Mutating a minibinder against sigma-70

The target was the RNA polymerase subunit sigma-70 from Bacteroidota.

Target sequence: MTDYSEFNDSELANLLKEGNQYAYTEIFERYKGLLYKHAFRLLNDQEEANDIIQDLFLTLWQKKAELSFRTSLSSYLYSAVRNRIFDLISHQKVASKYLNSIKVFVEQGDYITDEQVRGNELSRIIEKEIAALPPKMRKVFELSRQGELSYKEIGRQLNISDKTVKQQAYNAVKILKLKINSYLSLFPFL

Starting binder: ENFDIQDLQDRYAIIIIAAYRSGAATKEQLKELLSRYIRFAKAIGLFMPVDENQIKILKKILKN

Computed backbone of the complex, before any changes:
Amino acid sequence: MTDYSEFNDSELANLLKEGNQYAYTEIFERYKGLLYKHAFRLLNDQEEANDIIQDLFLTLWQKKAELSFRTSLSSYLYSAVRNRIFDLISHQKVASKYLNSIKVFVEQGDYITDEQVRGNELSRIIEKEIAALPPKMRKVFELSRQGELSYKEIGRQLNISDKTVKQQAYNAVKILKLKINSYLSLFPFL
Amino acid sequence: ENFDIQDLQDRYAIIIIAAYRSGAATKEQLKELLSRYIRFAKAIGLFMPVDENQIKILKKILKN
């Protein structure tokens, strides 16, 4: 019996393109909650968020044979949610409920510490935090970012197991997210 | 508050699109918002993958 939960996203997408209903179901179960949370955070409306997700998955199934993924399945699905939200917002009546968020966002660009939202300052802070990583973890992170080496190859270069490489790479990103989250906690988004 | 940089990046892009579609922001304001989005995405790209198609879409929208 095939366990579709063991397929990666790329394998599931190819199976879906071929009309495999079990791959479709696995994609739905894997992503429905994540996509809903994303849609709800942007729309702040349960019914609208549910409608977006339902329409997205219906369309995904209807047009499965035409799928072409230039990026990951995840990237495709999040783009599809965003595009549907975009269409919803483009109606003037719906867009008006975002006016306060837009006004705050625009005005905070004029007032609030530009340094916190400007990419040059954020880049400097991220580079500082990368340099502050424990030396072995930093080396693993830098090699993995280059994209040229598998975790096994990185492990061979650094004389550590590929499992250790995977854990160190994950921990590096987790540390950086936490540090950058502290910096970004002053972001004016609602 | 749970932080998710990818979610924040998408929210940032959606607010720019909403501002454009609603007419609530001037063209000058939209250019500044896009510039900040690009700098933010580039900075995040130092440790996370960047969705360059999203940047292209935003640039296309504001070209009009």

All structures and effects on binding were computed rather than measured, and may be mistaken.

1. The mutant I14W/R36L was less likely to bind, by the model. In the starting binder, Ile14 on helix 1 lay against target Leu42 and Ile85, while Arg36 on helix 2 hydrogen-bonded to the backbone of target Phe105. The mutant could not be placed reliably, but tryptophan may have crowded the first site, and a leucine side chain cannot hydrogen-bond.

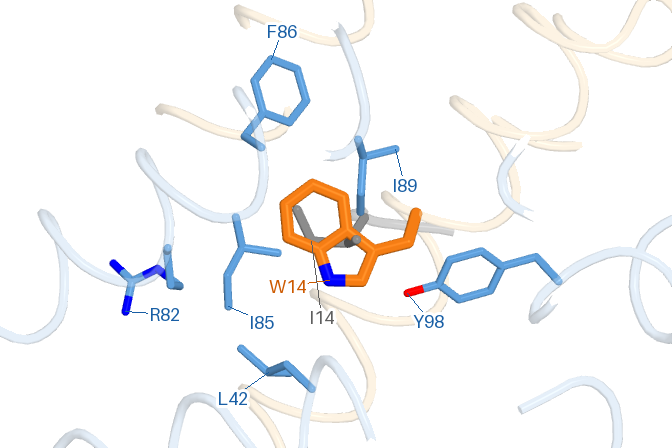
I14W near target Leu42, Ile85 and Phe86, with the old side chain gray, the new one orange and target residues blue. These views use one predicted model apiece and draw its polar contacts as dashes; the description keeps to bonds found in a majority of the models.

2. F40Y/I44V was expected to hurt. On binder helix 2, Phe40 had touched target Leu122 and Leu184, while Ile44 only grazed the target. No dependable complex emerged; burying a hydroxyl between leucines was one possible cost.

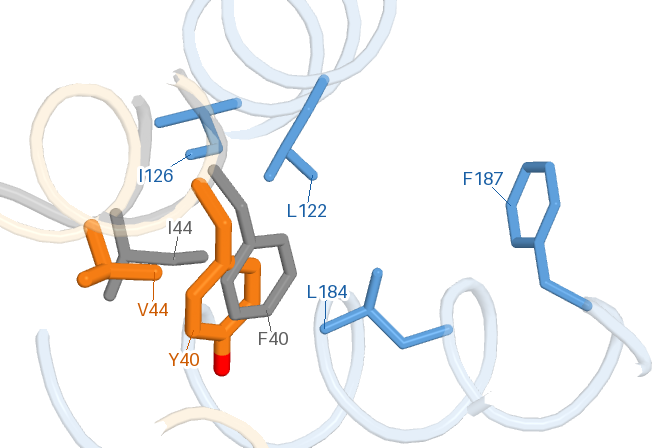
F40Y/I44V beside target Leu122, Ile126, Leu184 and Phe187.

3. By the model, D7A/I14R/F47R made binding far less likely. Binder Asp7 had formed a salt bridge with target Arg41, and binder Phe47 had nestled among target Ile126, Phe141, Leu176 and Ile180. The new arrangement was uncertain, but removing an ion pair while putting charges into two hydrophobic sites offered a plausible explanation.

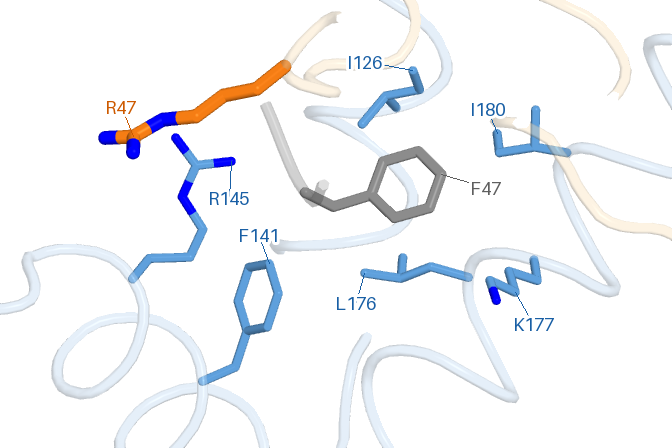
F47R laid onto the earlier design's pose, among target Ile126, Phe141, Leu176 and Ile180.

4. A19V/A24F/I44Y was expected to hurt greatly. Binder Ala19 had rested on target Ile102, while the binder's loop residue Ala24 and its Ile44 made only glancing contact. Every replacement was larger, suggesting crowding, though there was no trustworthy pose to confirm it.

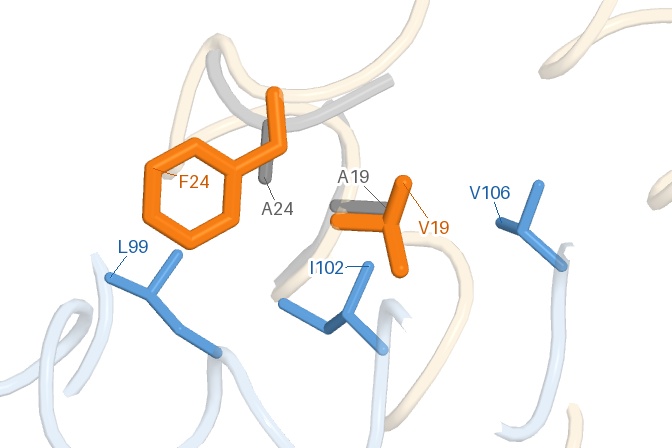
A19V/A24F laid onto the earlier design's pose, near target Leu99, Ile102 and Val106.

5. Y12F/I14V was expected to make little difference. Binder position 12 exchanged target Phe105 and Phe189 for Leu190, and position 14 shifted from target Leu42 and Ile85 to Phe86, Ile89 and Tyr98. These conservative mutations apparently traded comparable hydrophobic contacts, and were not kept.

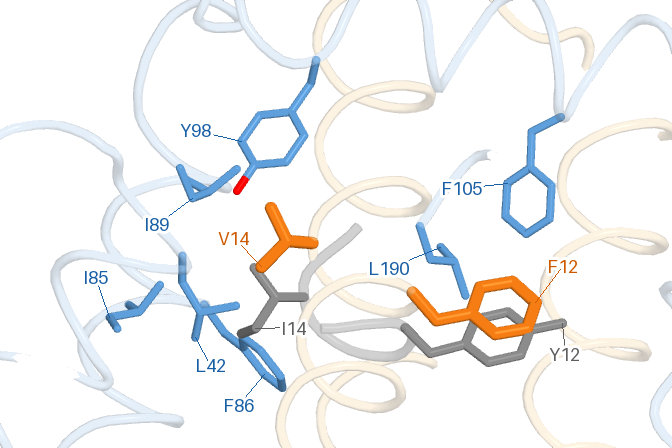
Y12F/I14V with target Leu42, Phe86, Ile89, Tyr98, Phe105 and Leu190.

6. L33P/L46I lowered the modelled likelihood of binding. On binder helix 2, Leu33 had contacted target Phe105, and Leu46 had met target Ser123, Ile126 and Glu127. Proline may have disrupted the helix, but the pose was unresolved and neither mutation was tested alone. The starting binder remained the best design so far.

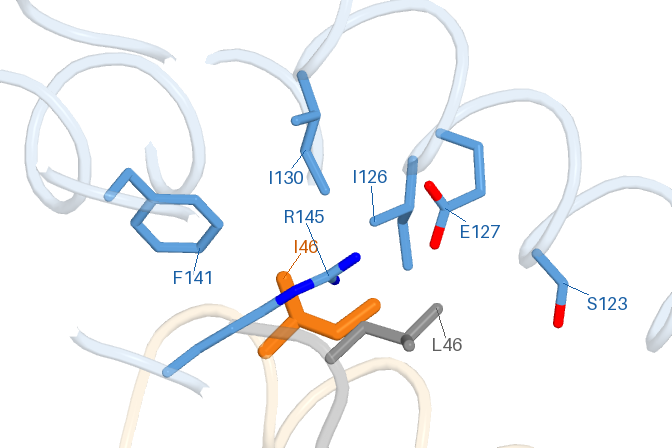
L46I near target Ser123, Ile126, Glu127 and Arg145.

7. N2P/R21S was expected to help. Binder Arg21, on helix 1, had leaned on target Ser90; serine kept that contact and added a hydrogen bond to the backbone of target Ile89. A short polar side chain may have suited this close approach. Binder position 2 had no lasting contact before or after, but neighboring Phe3 gained a backbone hydrogen bond to target Asn181, so either mutation could have contributed. Both were carried forward.

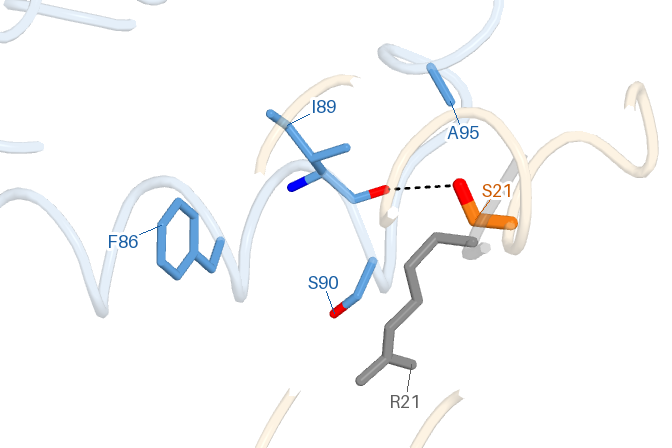
R21S beside target Phe86, Ile89, Ser90 and Ala95.

8. With D10L/L46V, binding was less likely, by the model, than for the best design so far. Binder Leu10 still touched target Leu42 and Arg82 but lacked aspartate's salt bridge to Arg82 and hydrogen bond to target His38. Binder Val46 shifted toward target Ile130 and Phe141, losing a backbone hydrogen bond to target Arg145. The missing polar interactions probably mattered.

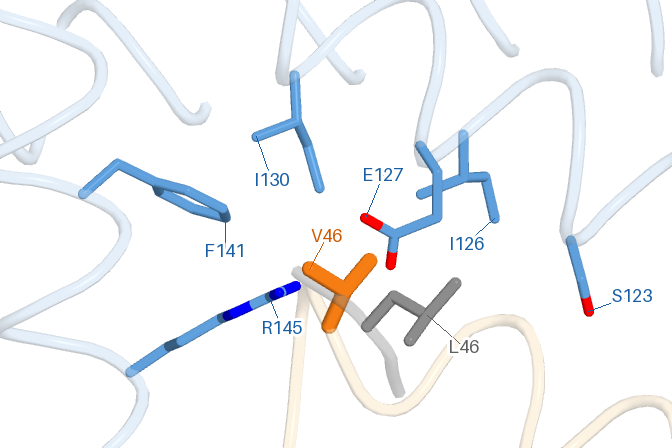
L46V among target Ile126, Ile130, Phe141 and Arg145.

9. The I5L/F47I/M48E mutant was more likely to bind, by the model. In a binder loop, Glu48 formed a salt bridge with target Lys177, which methionine had merely touched. Binder Ile47 stayed in its hydrophobic pocket, gaining target Val173 while losing Phe141 and Lys177, and binder position 5 moved from target Ile180 and Asn181 to Lys177. Charge pairing was a plausible benefit, though not isolated. This became the best design so far.

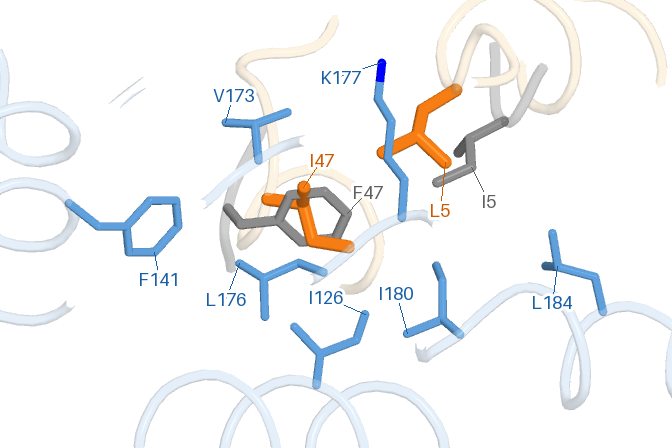
I5L/F47I with target Ile126, Phe141, Val173, Lys177 and Ile180.

10. S21N/F40Q/Q54L was expected to hurt badly. Binder Asn21 still bonded to the target backbone, and binder position 54, on helix 3, still touched target Phe86. Binder Gln40, however, kept target Leu122 but lost Phe187 and Leu190. Placing a polar amide where an aromatic ring had covered hydrophobic residues seemed the likeliest cost.

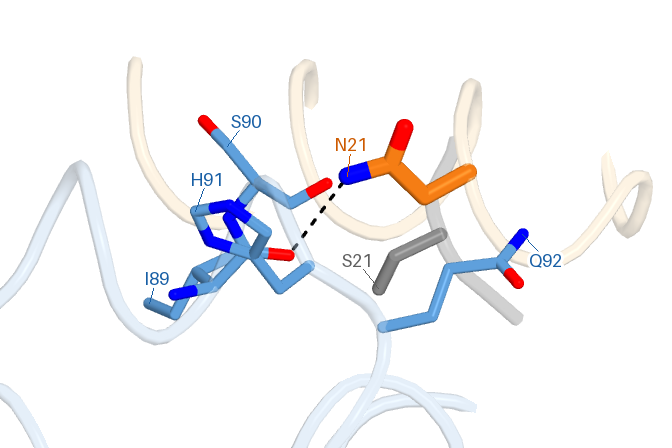
S21N next to target Ile89, Ser90, His91 and Gln92.

11. S21R/I47F, which restored two starting residues, left the design far less likely to bind, by the model. Binder Arg21 bonded to the backbone of target Ser90 instead of Ile89, and binder Phe47 exchanged target Val173 for Phe141. The binder's Phe3 and Leu5 also lost target Lys177. This suggested that at least one of the smaller residues, Ser21 or Ile47, was important here.

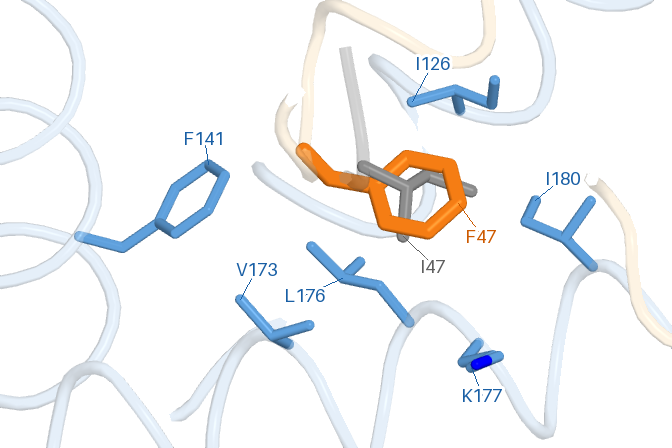
I47F among target Ile126, Phe141, Val173, Leu176 and Ile180.

12. Y12N/A18L/R36M was expected to do considerable harm. Binder Tyr12 had contacted target Phe105, Phe189 and Leu190, binder Ala18 had fitted against target Tyr98 and Ile102, and binder Arg36 had bonded to the backbone of target Gly109. With no reliable placement, crowding by leucine and loss of that bond remained guesses.

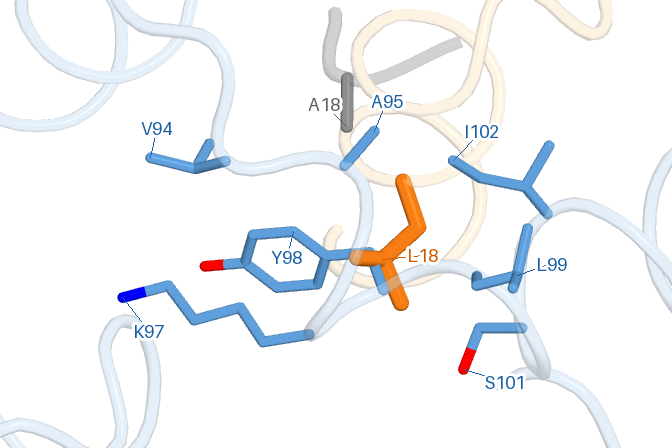
A18L laid onto the earlier design's pose, near target Ala95, Tyr98 and Ile102.

13. By the model, Y12A/R39E/G45S made binding more likely. Binder Arg39 had only touched target Gly119, whereas glutamate hydrogen-bonded to the backbone of target Gly119 and Asn120, perhaps anchoring helix 2. Adjacent binder Phe40 gained target Arg118 and Gly119. Binder Ala12 retained only target Phe189, suggesting the ring was dispensable, and binder position 45 had no stable contact either way. All three mutations were kept.

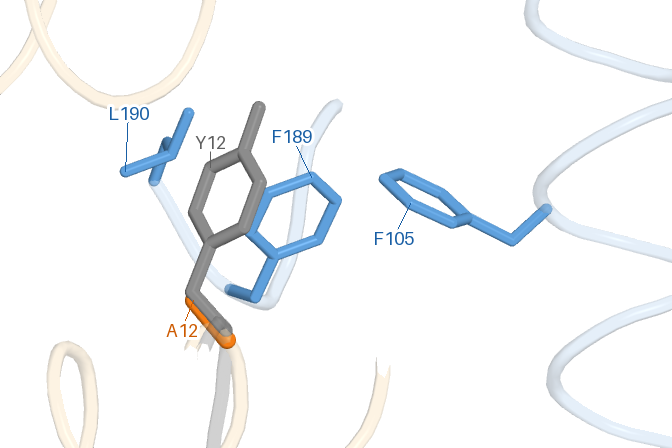
Y12A beside target Phe105, Phe189 and Leu190.

14. D7E/I15R/L33A was expected to hurt. Binder Glu7 preserved the salt bridge with target Arg41, and binder Ala33 kept target Phe105 while adding Phe189. Binder position 15 left Phe105 for target Ser101 and Phe189, bonding to the latter's backbone. That bond may not have repaid the loss of hydrophobic bulk around Phe105.

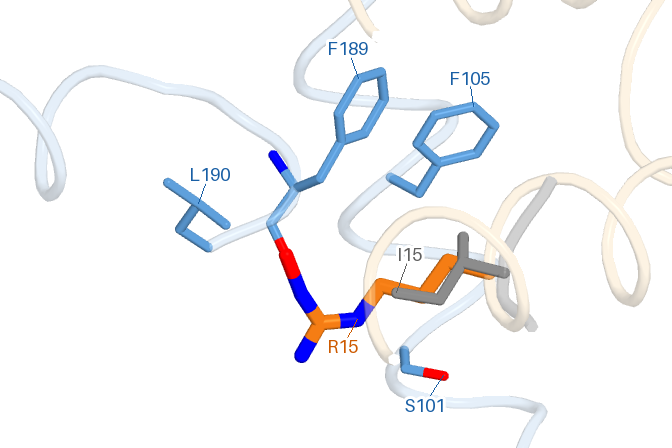
I15R with target Ser101, Phe105, Phe189 and Leu190.

15. The model rated I15R/L33A/L46K less likely to bind. Binder Lys46 kept leucine's neighbors and added a salt bridge to target Glu127 and a backbone hydrogen bond to target Arg145. Binder Arg15 again left target Phe105, while binder Ala33 stayed against it. The pair shared with the previous mutant was the natural suspect, leaving lysine's own effect unknown.

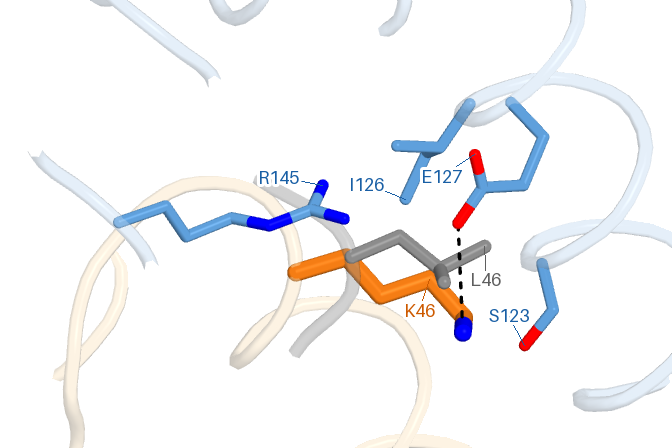
L46K near target Ser123, Ile126, Glu127 and Arg145.

The best design overall was mutant 13, carrying N2P/I5L/Y12A/R21S/R39E/G45S/F47I/M48E. By the model, it was far more likely to bind than the starting binder, and its complex was predicted with confidence.

Final binder: EPFDLQDLQDRAAIIIIAAYSSGAATKEQLKELLSRYIEFAKAISLIEPVDENQIKILKKILKN

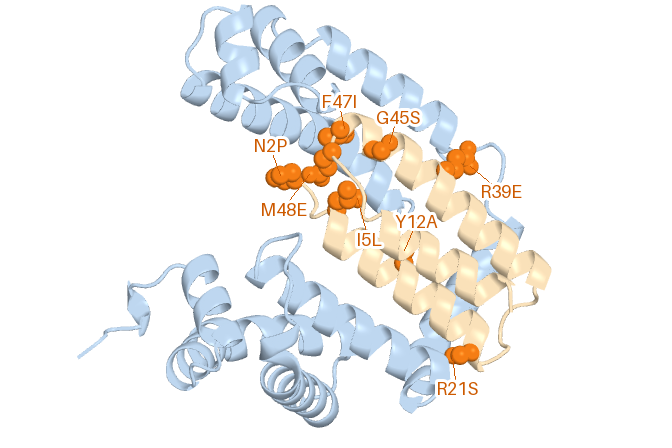
The final complex, with the target pale blue, the binder pale orange and side chains that differ from the start as orange spheres.

For this target, the predictions favored a hydrophobic face across binder helices 1 and 2. It placed Ile14 against target Leu42, Phe86 and Tyr98, Ile15 and Leu33 against target Phe105, Phe40 against target Leu122 and Phe187, and Leu46 and Ile47 around target Ile126, with small alanines at 18 and 19 beside target Ile102. They also favored acidic binder residues at 7, 10 and 48, facing target Arg41, Arg82 and Lys177 respectively, and hydrogen bonds from binder Ser21 and Glu39 to the target backbone.

Because mutations came in groups, each preference remained an inference. On that basis, the changes to avoid in the binder were charge at 14, 15 or 47, extra bulk at 14, 18, 19 or 21, polar groups at 40, proline within helix 2, and removal of the acid at 7 or 10.